The target is the C2 tensin-type domain of human phosphatidylinositol 3,4,5-trisphosphate 3-phosphatase TPTE2.

Target sequence: RRILFIKRFIIYSIRGDVCDLKVQVVMEKKVVFSSTSLGNCSILHDIETDKILINVYDGPPLYDDVKVQFFSSNLPKYYDNCPFFFWFNTSFIQNNRLCLPRNELDNPHKQKAWKIYPPEFAVEILFGEK

Starting minibinder sequence: PSEKDIQLIEEIKEVLYLIDLEAKGKISGKEAQRYYRKSRAKLDNFGDSPLKEFVLMLYKILQVFIVNN

Structure prediction before any mutation:
Amino acid sequence: RRILFIKRFIIYSIRGDVCDLKVQVVMEKKVVFSSTSLGNCSILHDIETDKILINVYDGPPLYDDVKVQFFSSNLPKYYDNCPFFFWFNTSFIQNNRLCLPRNELDNPHKQKAWKIYPPEFAVEILFGEK
Amino acid sequence: PSEKDIQLIEEIKEVLYLIDLEAKGKISGKEAQRYYRKSRAKLDNFGDSPLKEFVLMLYKILQVFIVNN
Repeated sequence: RRILFIKRFIIYSIRGDVCDLKVQVVMEKKVVFSSTSLGNCSILHDIETDKILINVYDGPPLYDDVKVQFFSSNLPKYYDNCPFFFWFNTSFIQNNRLCLPRNELDNPHKQKAWKIYPPEFAVEILFGEK
Repeated sequence: PSEKDIQLIEEIKEVLYLIDLEAKGKISGKEAQRYYRKSRAKLDNFGDSPLKEFVLMLYKILQVFIVNN
């Protein structure tokens, strides 16, 4: 069992009309981190580079199977406000970094989501061991 | 067996194949992660069952092989 802590999320190439993207981290069927509840993170929208940076302070220890879910309230209701998600296992993470391009993310509304998120859309997570 | 059971049996086969590739050193860590992510996402479409629990156990076995390689 490898214990990791999320230090930062970086969301690349986000459109201006999806400016409220939120993230939840699920472990053992429970939400263990949310970017919108309890203020243990800071969010910077870098308009010049079309990125969202989420710095996580005092994040929970993560281990084994972890799900990352993204939400936006600016989407049509039929998307269920969760355009993308993915799983990872902490023992598979190399170099304390995970970066997934758009085509490696899971989404329940594939073709519709691609109309909102450009091909350069990607999610990156930087981890620490403490 | 139900259609969902048949689908879970196919998922078991896929995870066993991944474990075999990892045990033989035929897959990179990046490739193993990609296979794992797609496999685990499929399980979100299933309710709790003994077959689903078996797939989850296979992921723990995969984790052991990755740590030991």

All the structures and binding effects described here come from computation, not from experiment.

## Position 22

What does E to F at position 22 do for the binder? It is predicted to weaken binding, so the starting design remains the running best. Neither side chain at this helix 1 position holds a contact with the target. Elsewhere, binder R34 loses its salt bridge to target E104, though the contacts do not show why.

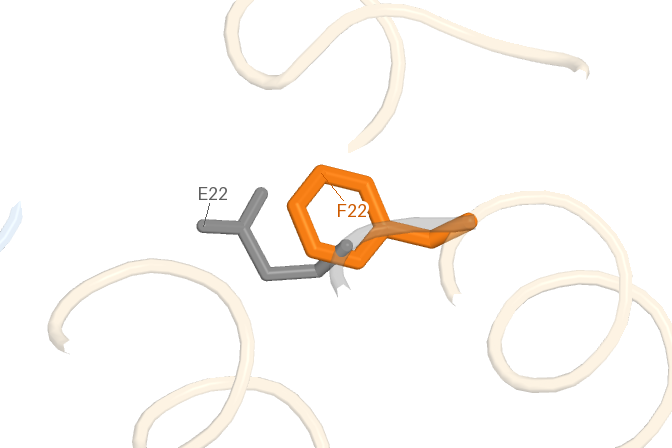
E to F at position 22, with the old side chain gray and the new one orange; target residues, blue in close-ups, are too distant to appear here. Throughout, dashed lines are the polar contacts of just the one model drawn; the discussion ignores those that don't recur across predictions.

## Positions 11, 29, 54 and 63

What happens with E to G at position 11, G to K at 29, F to I at 54 and Q to R at 63? The combination is predicted to be harmless, but brings no gain and is set aside.

Only position 63, in helix 3, engages the target. Glutamine hydrogen-bonds to target D64 and S91, whereas arginine forms a salt bridge with D65 and lies against N89 and F92. That may be an even trade, although the other substitutions could mask its effect.

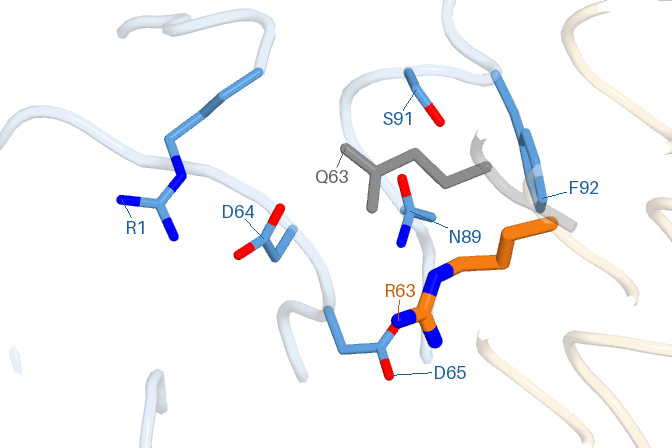
Q to R at position 63, near target D64, D65, N89, S91 and F92.

## Position 37

How does R to I at position 37 fare? It ranks lower. This helix 2 arginine rests against target W87 and L100 and pairs its charge with E104, while isoleucine offers only nonpolar contact with L98 and L100. Binder K38 and D48 also lose their salt bridges, so the cost may come from a wider shift in the interface.

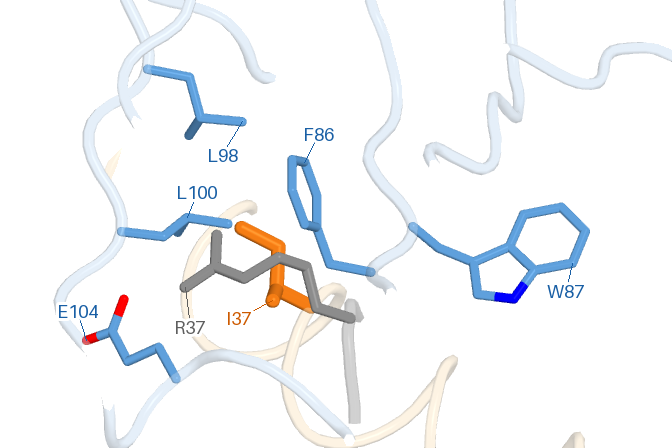
R to I at position 37, among target W87, L98, L100 and E104.

## Position 63

What comes of Q to N at position 63? Predicted affinity decreases. Asparagine keeps the amide but is one carbon shorter, which might leave it out of reach of glutamine's partners, target D64 and S91. The candidate cannot be placed reliably on the target, so that explanation is tentative.

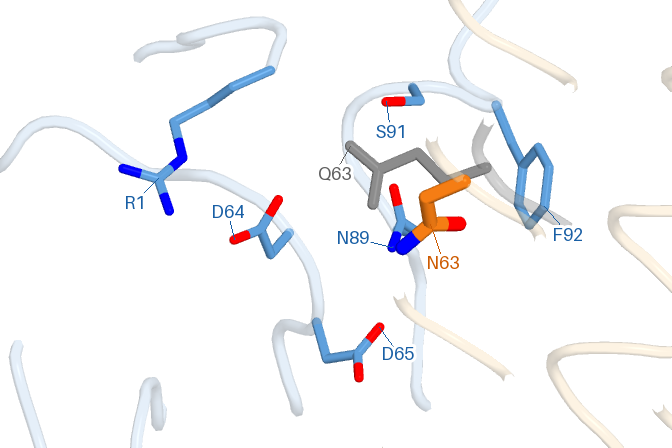
Q to N at position 63, with target D64, D65, N89, S91 and F92.

## Positions 11, 22, 24 and 33

How about E to G at position 11, E to F at 22, K to S at 24 and Q to I at 33? Together they give a slight predicted gain, and all four carry into the new running best.

The helix 1 positions, 11, 22 and 24, stay out of the interface. In helix 2, isoleucine 33 gives up glutamine's hydrogen bond to the backbone of target F92 but still sits against that residue, a reasonable match of nonpolar and aromatic side chains. Binder R40 also gains a salt bridge to target D65. No single substitution can take the credit.

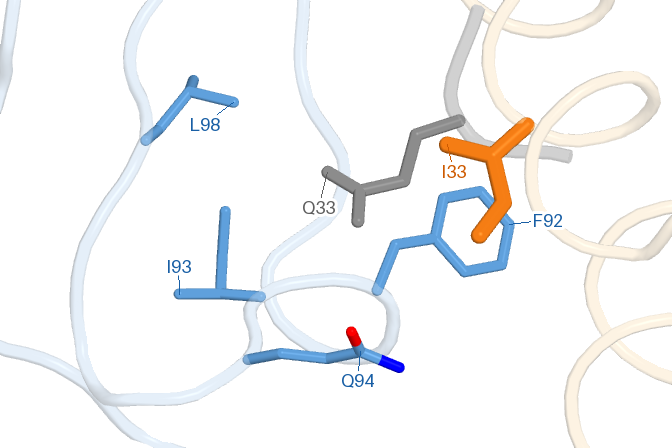
Q to I at position 33, beside target F92, I93, Q94 and L98.

## Position 48

Does D to E at position 48 make a difference? It is predicted to be harmful. Both acids at this loop position form a salt bridge with target K29, so the contacts do not explain the loss. The longer, more flexible glutamate may simply be costlier to hold in place.

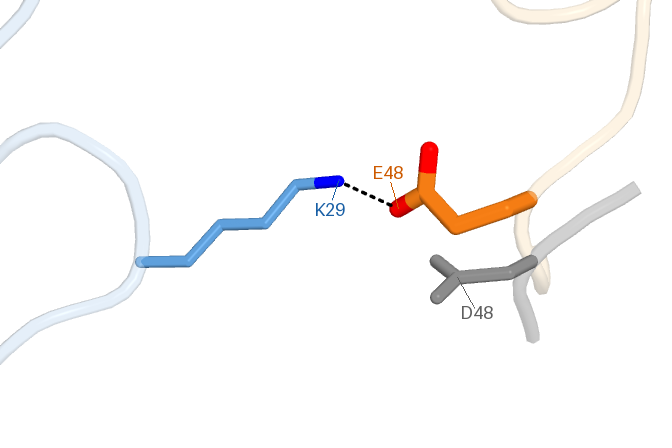
D to E at position 48, next to target K29.

## Positions 17, 35, 63 and 64

Where do Y to E at position 17, Y to K at 35, Q to R at 63 and V to F at 64 leave the binder? It ranks about the same, and the running best stands.

Arginine 63 again swaps a hydrogen bond to target S91 for a salt bridge with D65, while the other three positions have no lasting partners on the target. Possibly offsetting the new bridge, binder R34 loses its own with target E104, and binder K38 approaches the similarly charged target K110.

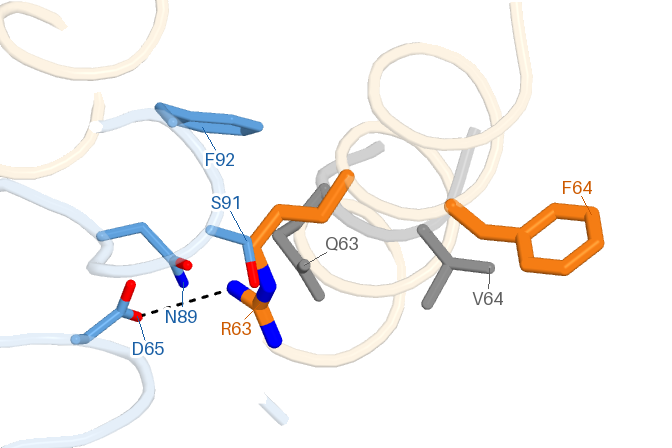
Q to R at position 63 and V to F at position 64, with target D65, N89, S91 and F92.

## Positions 17, 29, 47 and 63

What follows from Y to S at position 17, G to K at 29, G to P at 47 and Q to R at 63? The result is a large predicted loss, with no dependable model of the complex.

Of the original residues, only Q63 touches the target, at S91 and F92. Binder K29 and R63 have both appeared in a harmless combination, which casts some suspicion on position 47, where rigid proline replaces a flexible loop glycine. This candidate does not isolate that effect.

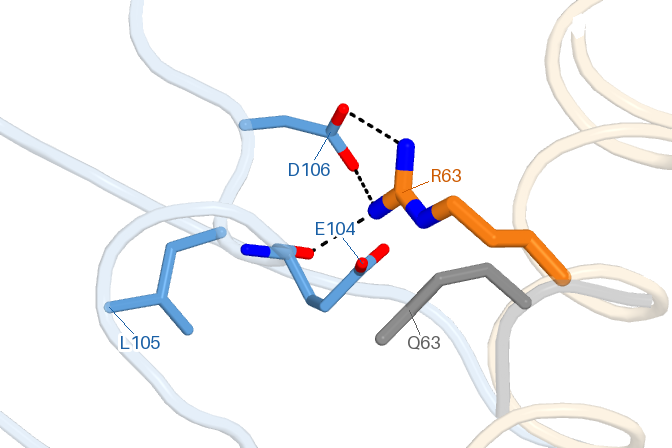
Q to R at position 63, with the earlier binder overlaid on the new pose and target E104, L105 and D106 drawn.

## Positions 35, 36, 54 and 63

What is the effect of Y to R at position 35, Y to K at 36, F to I at 54 and Q to E at 63? The candidate ranks lower.

In helix 2, lysine 36 forms a salt bridge with target D65 but loses the tyrosine's packing against D65 and F92. Glutamate 63 hydrogen-bonds to target N89 as well as S91, yet brings a negative charge close to D64. Either change could contribute, as could positions 35 and 54, though those lie outside the interface.

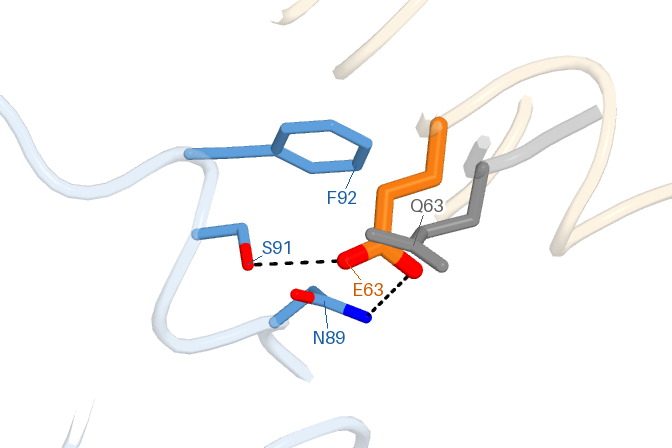
Q to E at position 63, near target N89, S91 and F92.

## Position 11

How does the binder respond to G to S at position 11? Predicted affinity decreases. Neither residue engages the target from this spot in helix 1. Binder R34 loses contact with target E104 while binder Y36 gains packing against target F88 and N89, but these mixed, indirect shifts offer no clear cause.

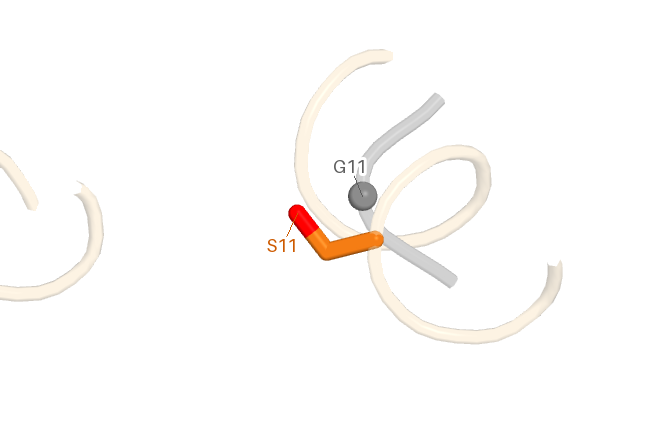
G to S at position 11, with no target residue near enough to draw.

## Position 17

What does Y to S at position 17 do on its own? It is predicted to strengthen binding and joins the running best. This helix 1 position has no consistent target contact before or after, so the contacts leave the gain unexplained. The same substitution appears in an earlier candidate that ranks far lower, a reminder that a group's result can hide the value of one member.

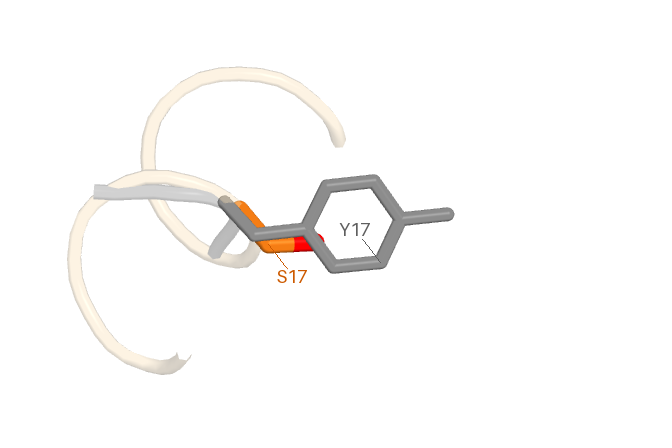
Y to S at position 17, with no target residue in range.

## Position 37 again

What about R to N at position 37? It is predicted to be harmless, and the running best keeps its arginine. Asparagine stays against target W87 but gives up F88, L100 and the salt bridge to E104. That bridge therefore looks dispensable here, and isoleucine's earlier loss may owe more to its branched, nonpolar shape or its lack of contact with target W87.

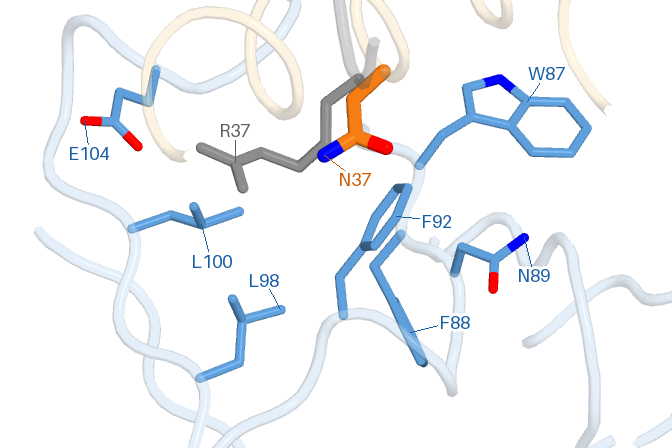
R to N at position 37, among target W87, F88, L100 and E104.

## Positions 18, 39, 54 and 63

How do L to V at position 18, S to H at 39, F to I at 54 and Q to L at 63 play out? Predicted affinity decreases sharply. Leucine 63 lies against target N89 and F92 but cannot make glutamine's hydrogen bond to S91, and binder Y36 loses its hydrogen bond to target N89. The other three substitutions do not engage the target, though they might disturb the binder's own packing.

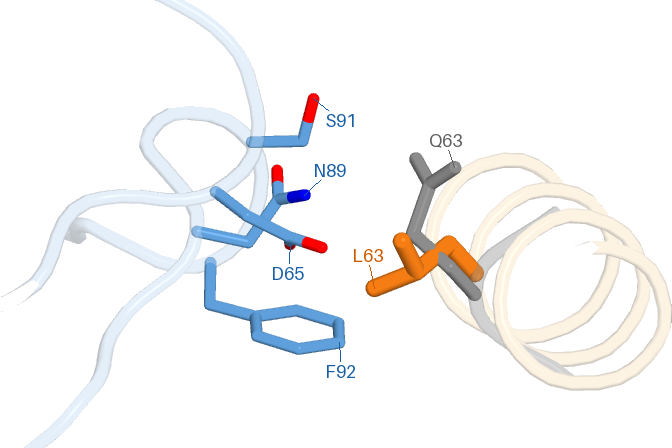
Q to L at position 63, with target D65, N89, S91 and F92.

## Position 36

What happens with Y to K at position 36 alone? The candidate ranks far lower, and its position on the target becomes uncertain. Tyrosine hydrogen-bonds to target D65 and N89 while resting against D65 and F92. Lysine can complement the aspartate's charge, but that apparently cannot replace an aromatic ring tipped with a hydroxyl.

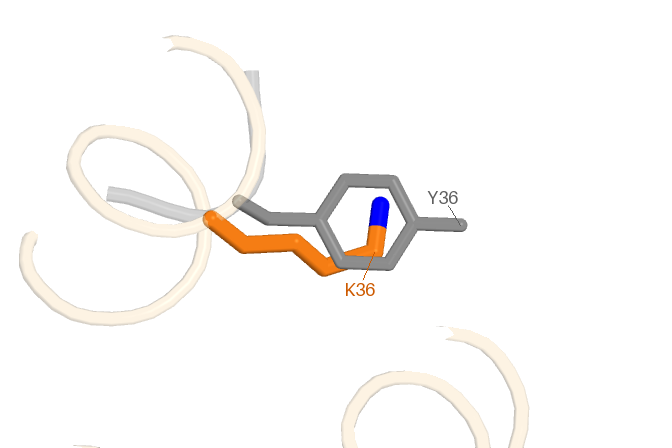
Y to K at position 36, with the earlier binder overlaid on the new pose and no target residue near enough to draw.

## Position 40

Does R to Y at position 40 change the ranking? Hardly at all, so the arginine stays. From helix 2, it forms a salt bridge with target D65 and leans on W87. Tyrosine keeps both partners, meeting D65 through a hydrogen bond and packing instead. This suggests that a large side chain with a polar tip can serve here without a charge.

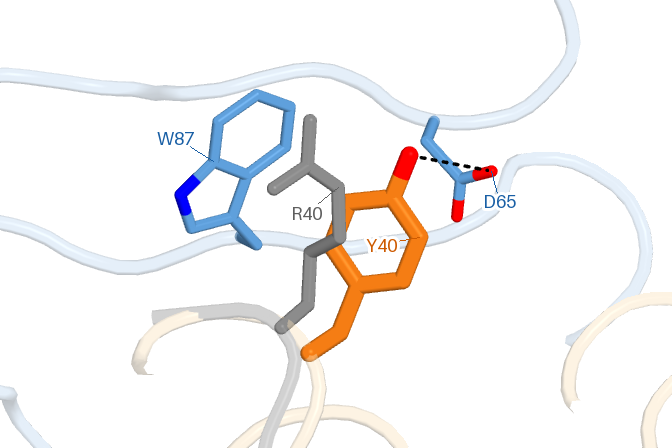
R to Y at position 40, beside target D65 and W87.

## Position 59

What comes of Y to L at position 59? It brings a large predicted gain, and this candidate becomes the running best. Neither residue at this helix 3 position keeps contact with the target. Elsewhere, binder Y36 adds packing against target N89, while contacts with target L100 and L105 drop away. These small shifts do not account for the gain, though leucine might help the binder's helices fit together.

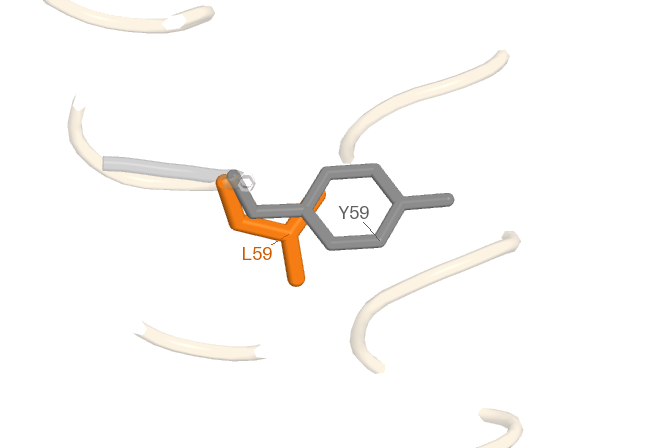
Y to L at position 59, with no target residue close enough to show.

## Positions 33, 36, 40 and 60

How does a candidate with I to N at position 33, Y to F at 36, R to Y at 40 and K to H at 60 compare? It ranks far lower and yields no trustworthy bound structure.

Phenylalanine 36 lacks the hydroxyl that bonds to target D65 and N89, and asparagine 33 replaces a nonpolar partner of target F92. Both are plausible causes, since tyrosine 40 is tolerated alone and binder K60 has no target partner, but neither is tested separately.

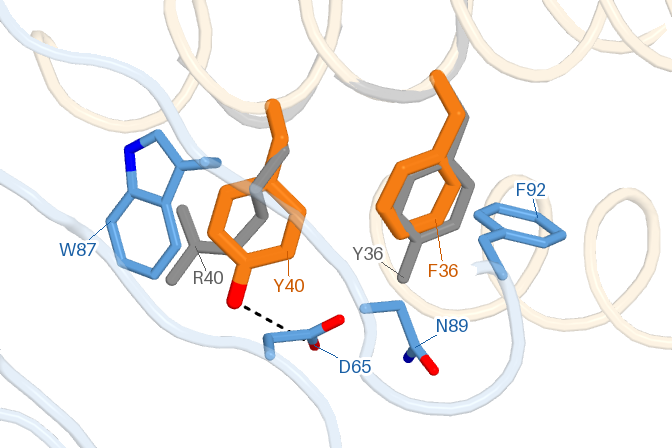
Y to F at position 36 and R to Y at position 40, with target D65, W87, N89 and F92.

## Position 36 again

What is the effect of Y to R at position 36? It is predicted to weaken binding greatly, and no reliable placement emerges. Arginine has a flat end group and can donate hydrogen bonds, yet like lysine it seems unable to reproduce tyrosine's fit among target D65, N89 and F92.

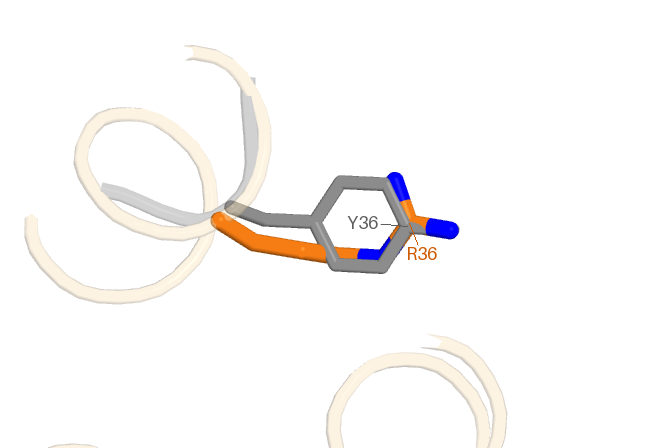
Y to R at position 36, with the earlier binder overlaid on the new pose and no target residue in range.

## Positions 13, 20, 35 and 63

What do K to F at position 13, D to S at 20, Y to R at 35 and Q to P at 63 add up to? They are predicted to be harmful. Only position 63 meets the target, where proline touches N89 and F92 but loses the hydrogen bond to S91. Binder Y36 also lets go of target N89. Proline may strain helix 3, although the other substitutions could share the blame.

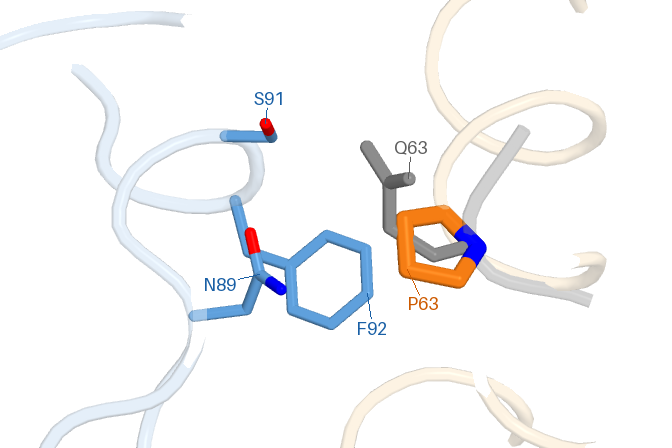
Q to P at position 63, near target N89, S91 and F92.

## The best design overall

The top-ranked sequence is: PSEKDIQLIEGIKEVLSLIDLFASGKISGKEAIRYYRKSRAKLDNFGDSPLKEFVLMLLKILQVFIVNN

It ranks far higher than the starting design, and its interface is predicted with confidence. It carries E to G at position 11, Y to S at 17, E to F at 22, K to S at 24, Q to I at 33 and Y to L at 59. Of these, only I33 contacts the target.

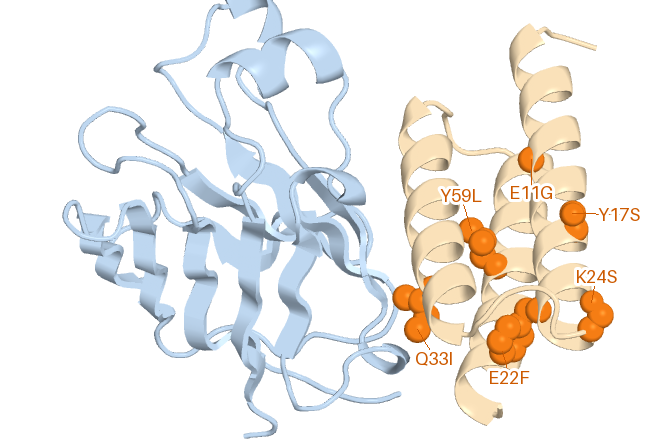
The whole final complex, with the target pale blue, the binder pale orange and the side chains that differ from the start as orange spheres.

## What this target wants from a binder

The predictions favor a binder that covers target W87 and F92 and makes polar contacts around them. The clearest preference is for tyrosine at binder position 36, which combines packing with hydrogen bonds to target D65 and N89. Nonpolar binder residues I33, I66 and V67 gather around target F92, and binder Q63 adds a hydrogen bond to target S91.

Binder positions 37 and 40 allow some choice among side chains that keep touching target W87: arginine or asparagine at 37, and arginine or tyrosine at 40. The best model also pairs binder K38 with target D106, binder D44 with target K67, and binder D48 with target K29, though only position 48 is varied, with aspartate preferred to glutamate. Outside the interface, the predictions favor leucine at 59, serine at 17 and glycine over serine at 11.

They argue against lysine or arginine at 36, isoleucine at 37 and asparagine at 63. Phenylalanine at 36, proline at 47, and glutamate, leucine or proline at 63 also call for caution, although the evidence against them comes only from combined substitutions.